Substitutions in a nanobody directed at an ANTAR domain-containing protein

The target was an ANTAR domain-containing protein, or possibly one domain of it.

Target sequence: MEQLRQALASRPVIDQARGILMATYGCTSDEAWHILREASQLSNTKLRTVAESVTASAAAEATPPPREVRTALSRALARHSAR

Starting nanobody, numbered sequentially along the chain: EVKLVESGGGLVQPGGSLRLSCAASGFRTILSDMAWYRQTPGKQRDLVADIAVLGWINYGDSVKGRFTISRDNTKNTVYLQMNSLKPEDTAVYYCTAETFTPRPGGIREESWGQGTQVTVSS

The two are predicted to dock like this:
């Protein structure tokens, strides 16, 4: 029950992060999912936490996430952002 | 091939301003961590400013509040606006890019421009 509740609670931020990636990079919704999951895997960071960092980047906040997350996002973007 | 070309350096009086440009080709700067470094003779290269994917920005302590890094995606160009210049800012300024080959386990590559001289002197 708690695991399901946590998964449902994190969907809005993951969906927000997908939208930001789509708007910023012109990728598809499927590509945005792959970018977030790969960044999560490469950085050994929960998907929700990666999505929170991406969502925060759209606000006026200037605090960058840990370097591992930034590098993982760059690598995932290079792999999954088409032409 | 990744290529970075800096421009906009020159001679300026203390308190003056310069805007450096880094025109990139062979990759999209919006997909990359981009940075400006500077070096004076006999010293190590110092980070001046960087702009990461999604627009996260960091500044070196000695330039914070005076310099502004930005990215223009339509021109594939990164800028460094330098205000309130001091003689201590005299250096060769280099643009850099961190890129990854677009495959699983892609290789990290670091590219450097040839540099542009900034001289702050009365």
């Amino acid at each position: 029950m708690e695991q399901l509740r946590q998964a449902l609670a994190s969907r809005p931020v993951i969906d927000q992060a997908r939208g930001i990636l789509m708007a910023t990079y012109g990728c598809t919704s499927d590509e945005a999912w792959h970018i977030l999951r790969e960044a999560s895997q490469l950085s050994n960071t929960k998907l929700r936490t990666v999505a929170e960092s991406v969502t925060a980047s759209a606000a006026a906040e200037a605090t960058p996430p840990p370097r591992e997350v930034r590098t993982a996002l760059s690598r995932a973007l290079a792999r999954h952002s088409a032409r | 091939e990744v290529k970075l070309v800096e421009s906009g350096g020159g001679l300026v009086q203390p308190g003056g301003s310069l805007r450096l440009s880094c025109a990139a080709s062979g990759f999209r700067t919006i997909l990359s961590d981009m940075a400006w470094y500077r070096q004076t003779p006999g010293k190590q290269r110092d980070l001046v400013a960087d702009i990461a994917v999604l627009g996260w920005i960091n500044y070196g302590d000695s330039v914070k509040g005076r310099f502004t890094i930005s990215r223009d995606n339509t021109k594939n160009t990164v800028y460094l606006q330098m205000n309130s210049l001091k003689p201590e800012d005299t250096a060769v300024y280099y643009c850099t890019a961190e890129t990854f080959t677009p495959r699983p386990g892609g290789i990290r590559e670091e590219s450097w421009g040839q540099g542009t001289q900034v001289t702050v002197s009365s």

Every structure and binding outcome described here was predicted by computation, and none was measured.

1. Substituting Trp56 to Gln in CDR2 of the starting nanobody, the initial baseline, was predicted to impair binding severely. The tryptophan had lain against target Ser53, Ser57, Arg70 and Leu73, all in helices, and the loop residues Pro64 and Pro65. With glutamine, the nanobody could not be placed reliably, suggesting that a smaller, polar side chain could not replace the broad indole ring.

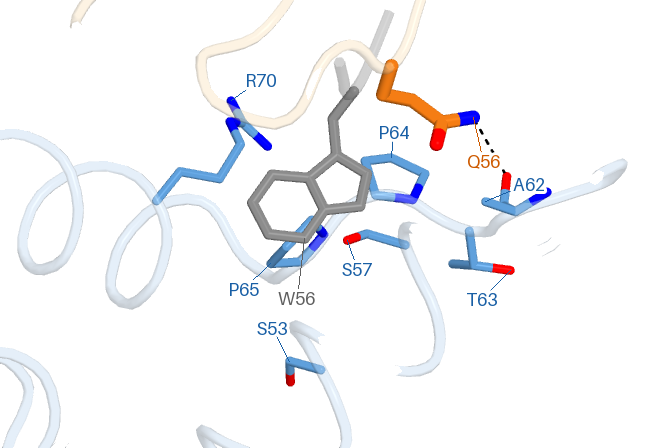
Trp56 to Gln, with the old side chain in gray, the new one in orange, and target residues including Ser57, Pro64 and Arg70 in blue. Only one of the repeated predictions is pictured each time, with dashes for its possible hydrogen bonds; the description keeps to bonds found in a majority of the models.

2. Val53 to Glu with Trp56 to Tyr, both in CDR2, scored far below the baseline. Val53 had rested on target Ser74 and Leu77, and the variant gave no dependable model of the complex. A charge beside that leucine and a smaller ring at position 56 could each have contributed.

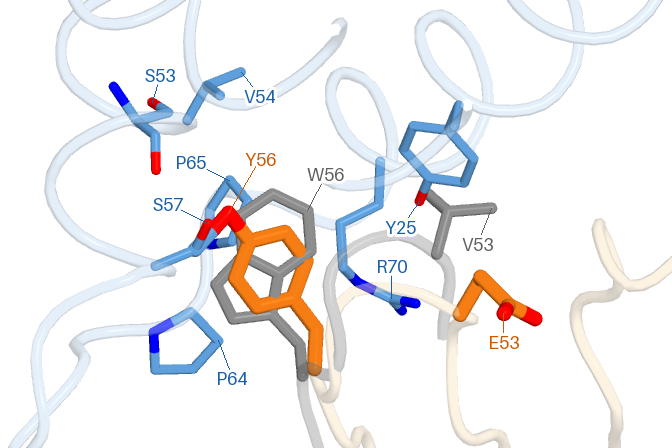
Trp56 to Tyr and Val53 to Glu, with target Tyr25, Ser57, Pro64 and Arg70.

3. The combination of Asp33 to Tyr, Trp56 to Leu and Gly106 to Pro was far inferior by the score. In the baseline, Asp33 in CDR1 hydrogen-bonded to target Ser74, and Gly106 in CDR3 made a backbone hydrogen bond to target Arg75. With every CDR altered and the bound arrangement uncertain, no single cause could be assigned.

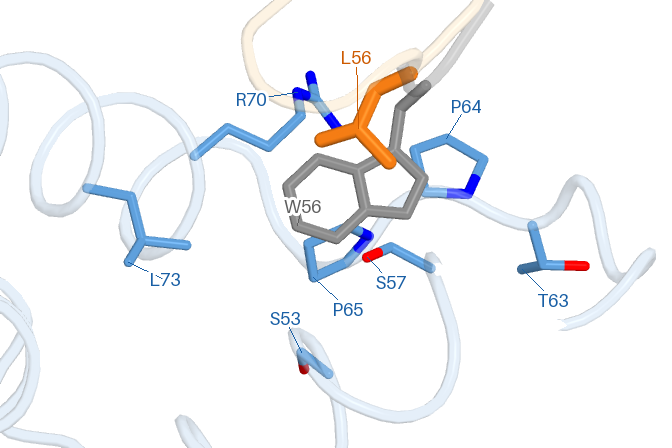
Trp56 to Leu, overlaid on the baseline pose, with target Ser57, Pro65 and Leu73.

4. Trp56 to Phe, Gly105 to Pro and Glu110 to Thr were together expected to hurt binding. Phe56 packed against target Ser57, Thr63, Pro64 and Pro65 but fell short of Ser53, Arg70 and Leu73. Neither new CDR3 residue held a stable contact, and nanobody Pro104 left target Arg79, although Phe100 gained target Thr71. The smaller ring's reduced reach was a plausible cause.

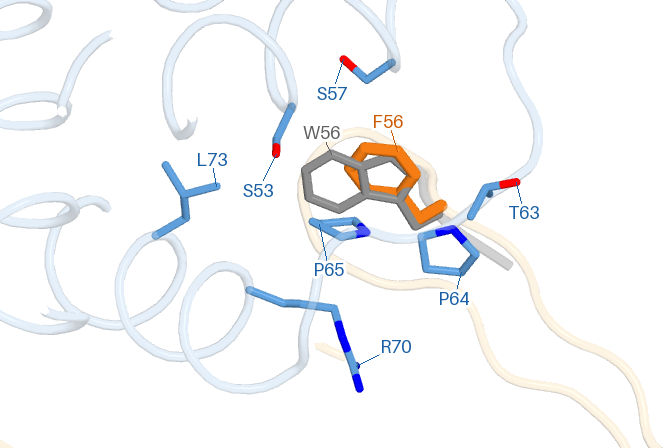
Trp56 to Phe among target Ser57, Pro64, Pro65, Arg70 and Leu73.

5. Asn58 to Thr in CDR2 was predicted to improve binding and entered the baseline. Asparagine had made no lasting contact, whereas threonine grazed target Pro64. Its branched side chain may have steadied the segment carrying Trp56, but so light a contact did not itself explain the gain.

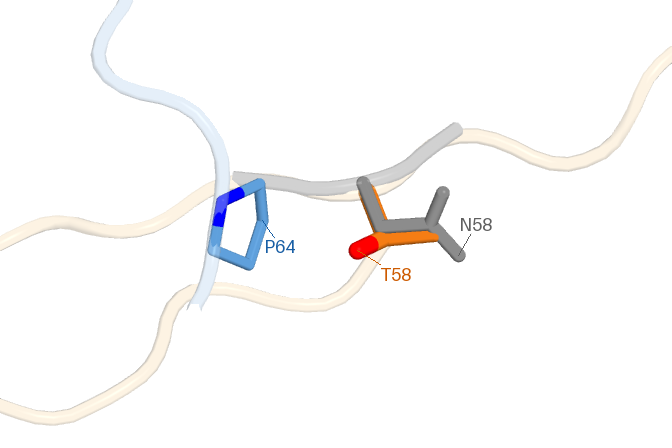
Asn58 to Thr beside target Pro64.

6. Leu54 to Ile with Gly106 to Met scored far below the new baseline. Leu54 in CDR2 had packed against target Leu21, Tyr25 and Val54, with a backbone hydrogen bond to Tyr25. Isoleucine instead met target Ser57 and Leu73, and its backbone bonded to Ser57. Met106 lay along target Arg75, Ala78 and Arg79, and nanobody Asp50 gained a salt bridge to target Arg70, while Asp33 and Pro104 lost contacts. Isoleucine branches nearer the backbone and may have fitted the leucine's hydrophobic site poorly, though it was not tested alone.

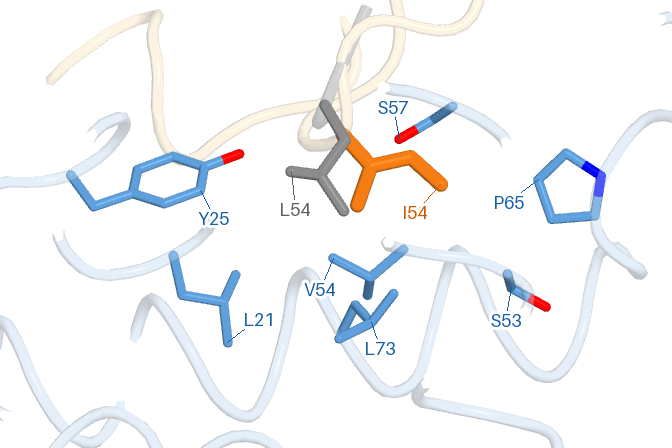
Leu54 to Ile with target Leu21, Tyr25, Val54, Ser57 and Leu73.

7. Arg103 to Thr and Gly105 to Glu, both in CDR3, were superior by the score and were carried forward. Position 103 still only brushed target Arg79. Glu105 and Pro104 took over backbone hydrogen bonding to target Arg75 from Gly106. In CDR1, Leu31 gained a backbone bond to target Ser74 and left target Ser81, while Asp33 lost its hydrogen bond. A more negative loop may have suited this arginine-rich helix, but the two substitutions were not separated.

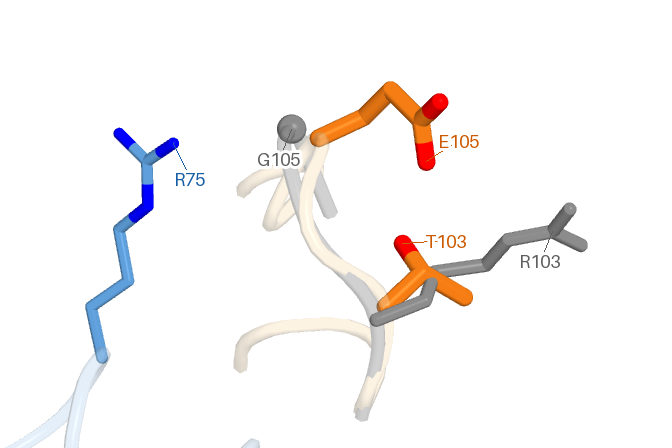
Gly105 to Glu and Arg103 to Thr, shown with target Arg75.

8. Val53 to Leu, Trp56 to Gln and Phe100 to Gln were jointly predicted to impair binding greatly. All replaced packing residues, including Phe100 in CDR3, which had covered target Thr71, Ser74 and Arg75. No trustworthy pose emerged, and step 1 suggested that Gln56 alone could have sufficed for that.

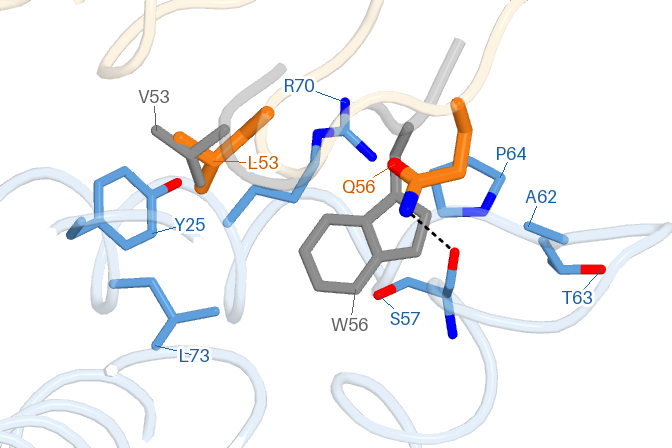
Trp56 to Gln and Val53 to Leu, with target Tyr25, Ser57, Pro64 and Leu73.

9. On its own, Phe100 to Glu scored far below the baseline. The ring that had lain across target Thr71, Ser74 and Arg75 was gone, and the nanobody's position became uncertain. Although a carboxylate can pair with arginine, this site appeared to need a broad packing surface more than a complementary charge.

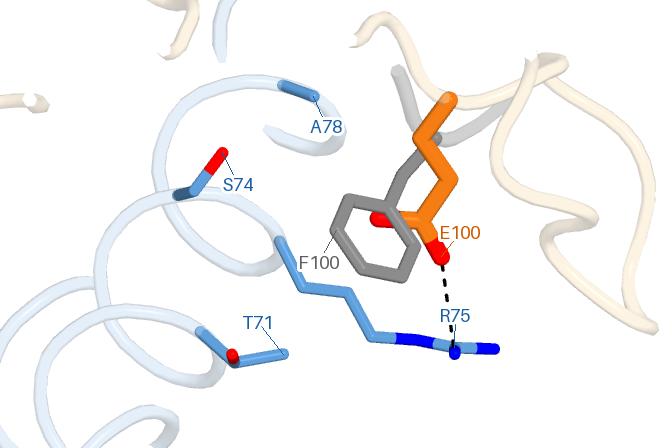
Phe100 to Glu with target Thr71, Ser74, Arg75 and Ala78.

10. Pairing Asp33 to Leu with Ala52 to Trp was expected to hurt binding badly. Leu33 only skimmed target Arg67, while Trp52 in CDR2 packed against target Arg67 and Arg70, where alanine had made little contact. In CDR1, Ile30 lost its backbone bond to target Tyr25, and Leu31 lost its hold on target Tyr25 and Ser74. The added bulk may have displaced this loop, whose new contacts with target Ser74, Leu77 and Ala78 did not compensate.

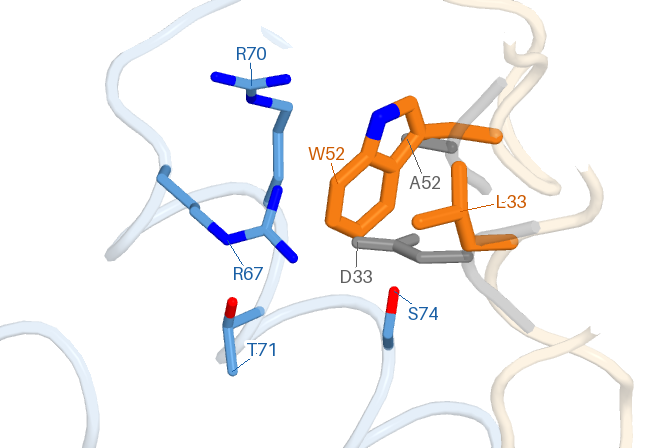
Ala52 to Trp and Asp33 to Leu, with target Arg67, Arg70, Thr71 and Ser74.

11. A variant carrying Leu31 to Ile, Asp33 to Glu and Gly106 to Ala was inferior by the score. Glu33 formed a salt bridge with target Arg70, and Ala106 engaged target Arg75 and Arg79 as Pro104 released them. Ile31, however, kept none of the leucine's contacts, and Ile30 lost its backbone bond to target Tyr25. Loosening this part of CDR1 possibly outweighed the gains.

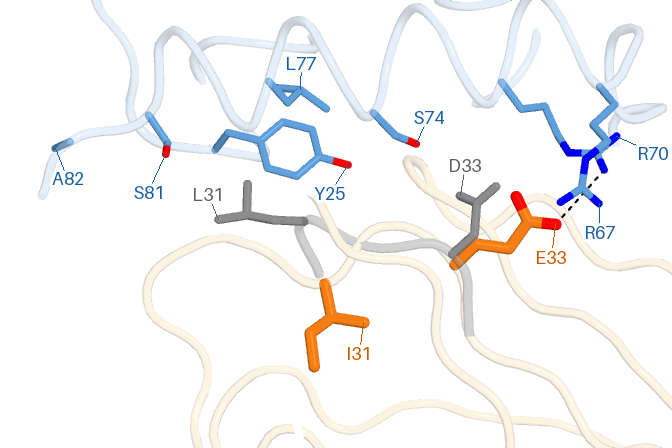
Leu31 to Ile and Asp33 to Glu, with target Tyr25, Arg70, Ser74 and Leu77.

12. Ile30 to Leu, Leu31 to Ile and Glu98 to Lys together scored far below the baseline. Leu30 still touched target Tyr25 but lacked the backbone bond, and Ile31 again disengaged. In CDR3, Lys98 made no stable contact where glutamate had formed a salt bridge with target Arg67. The charge reversal probably added to the losses in CDR1.

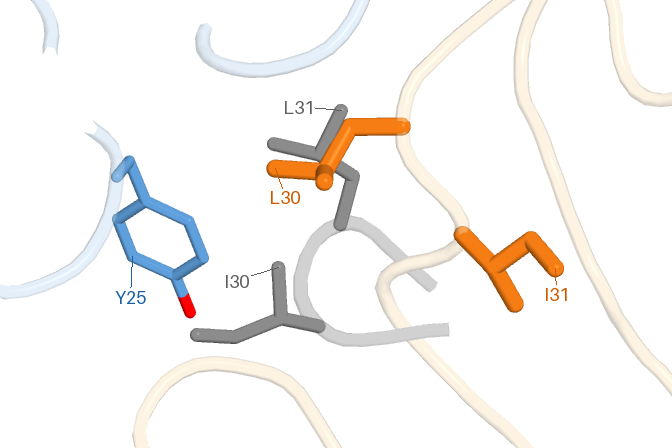
Ile30 to Leu and Leu31 to Ile near target Tyr25, with the baseline nanobody overlaid on the variant's pose.

13. Trp56 to Tyr with Pro102 to Val was predicted to impair binding sharply. Tyr56 hydrogen-bonded to the backbone of target Ser53 and Ser57 and stayed against the target loop, but it gave up Arg70 and Leu73. Nanobody Ile30, Leu54 and Pro104 also lost interactions, while Val102 kept the proline's glancing contacts. The new polar bonds seemed a poor exchange for indole packing, although Val102 may have contributed.

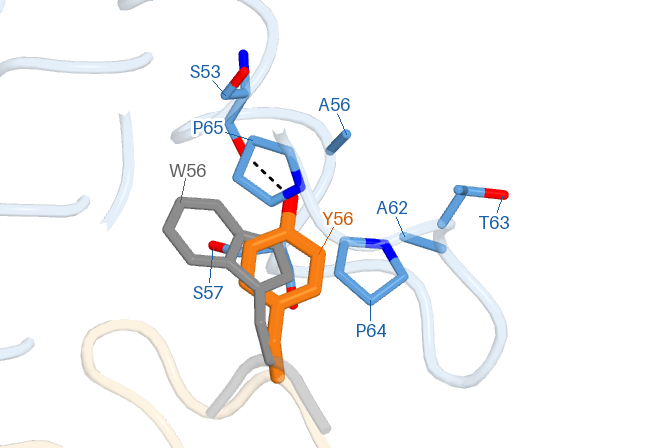
Trp56 to Tyr with target Ser53, Ser57, Pro64 and Pro65.

14. Pro102 to Asp in CDR3 was expected to hurt binding. Proline had lightly touched target Ala78, Arg79 and Ala82, whereas aspartate held no contact, and nanobody Pro104 lost its backbone bond to target Arg75. The rigid proline may have served mainly to shape the loop.

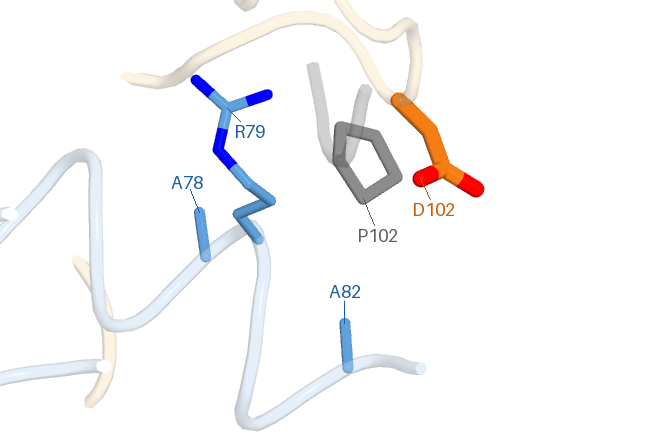
Pro102 to Asp with target Ala78, Arg79 and Ala82.

15. Ile57 to Pro with Gly106 to Gln was far inferior by the score. Nanobody position 57 remained at the edge of target Pro64. Gln106 packed and hydrogen-bonded with target Arg75 and Arg79, but Pro104 and Glu105 lost their interactions there. That exchange, or backbone strain from a proline next to Trp56, could have been responsible.

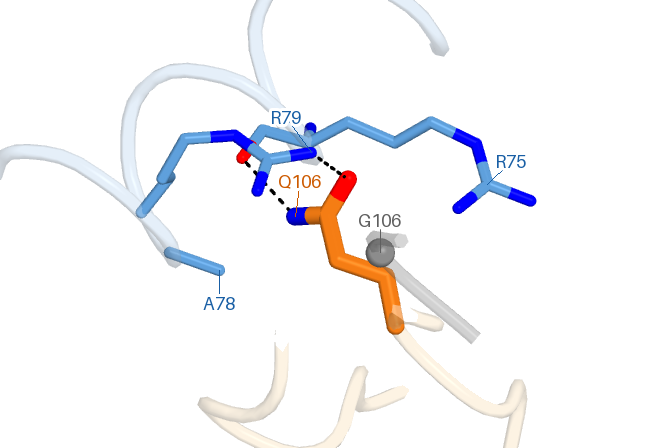
Gly106 to Gln with target Arg75, Ala78 and Arg79.

16. Glu105 to Asp scored about level with the baseline and was not adopted. The shorter residue preserved the negative charge and the backbone hydrogen bond to target Arg75, so side-chain length appeared to matter little here.

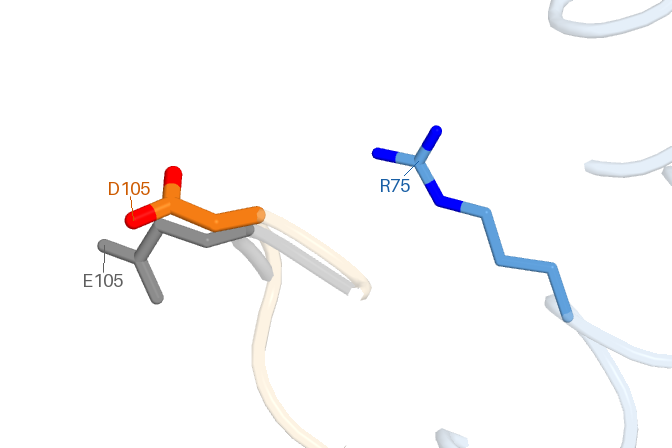
Glu105 to Asp beside target Arg75.

17. Leu54 to Glu with Trp56 to Tyr was expected to hurt binding severely. No reliable complex was obtained. Burying a carboxylate against target Leu21, Tyr25 and Val54, where leucine had sat, would probably be costly, but the simultaneous loss of the tryptophan left the cause unresolved.

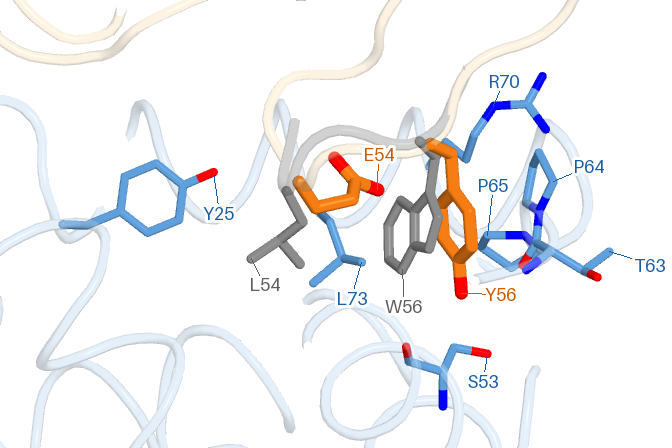
Trp56 to Tyr and Leu54 to Glu, overlaid on the baseline pose, with target Tyr25, Pro64 and Leu73.

18. The single substitution Val53 to Trp scored far below the baseline. Valine had fitted against target Ser74 and Leu77, and with tryptophan the binding mode was no longer well defined. The space against this helix was probably too tight for an indole.

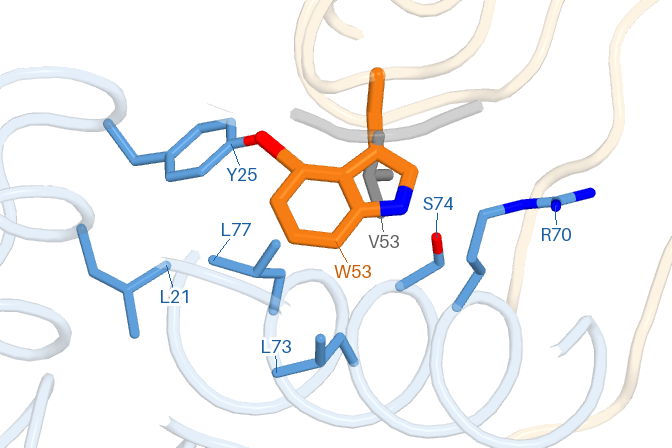
Val53 to Trp with target Tyr25, Leu73, Ser74 and Leu77.

19. Asp33 to Glu, Gly55 to Ser and Glu109 to Thr were together predicted to improve binding and were retained. Asp33 had only grazed target Arg67, Arg70 and Ser74, whereas the longer glutamate formed a salt bridge with Arg70. Nanobody positions 55 and 109 had no stable contact before or after, and Leu31 lost its backbone bond to target Ser74. The bridge was a plausible source of the gain, but it was never isolated and had also appeared in the inferior variant of step 11.

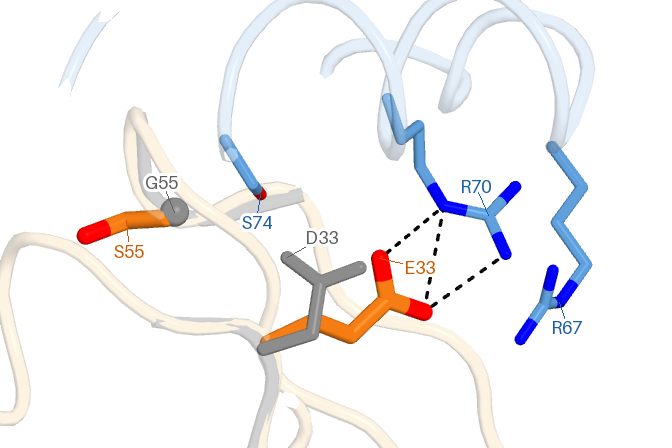
Asp33 to Glu and Gly55 to Ser, with target Arg67, Arg70 and Ser74.

The best design was that of step 19, which scored far above the start. It carried Asp33 to Glu, Gly55 to Ser, Asn58 to Thr, Arg103 to Thr, Gly105 to Glu and Glu109 to Thr, and its interface was predicted with confidence.

Final sequence: EVKLVESGGGLVQPGGSLRLSCAASGFRTILSEMAWYRQTPGKQRDLVADIAVLSWITYGDSVKGRFTISRDNTKNTVYLQMNSLKPEDTAVYYCTAETFTPTPEGIRTESWGQGTQVTVSS

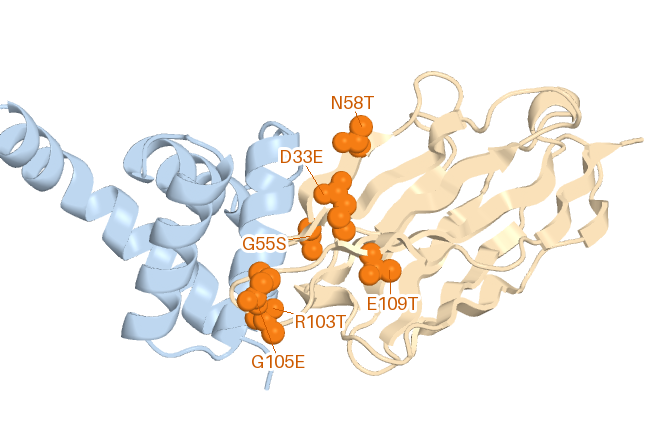
The whole final complex, with the target in pale blue, the nanobody in pale orange, and side chains that differ from the start as orange spheres.

Overall, the predictions favored a closely fitted hydrophobic core in CDR2: tryptophan at 56 to span the target's loop and helices, leucine at 54 against target Leu21, Tyr25 and Val54, and a compact valine at 53 against target Ser74 and Leu77. They also favored keeping Ile30 and Leu31 on target Tyr25, and the Phe100 ring on target Thr71, Ser74 and Arg75.

Around this core, the preferred design met the target's arginines with acidic residues, pairing Glu33 with target Arg70 and Glu98 with target Arg67, while either acid served at 105. Thr58 and Pro102 were favored despite making little contact. The predictions argued against smaller residues at 56, charge in the core, bulk at 52 or 53, isoleucine at 31 or 54, and replacing Gly106, although several of these were tested only in combination. New contacts generally did not pay when the existing core packing was lost.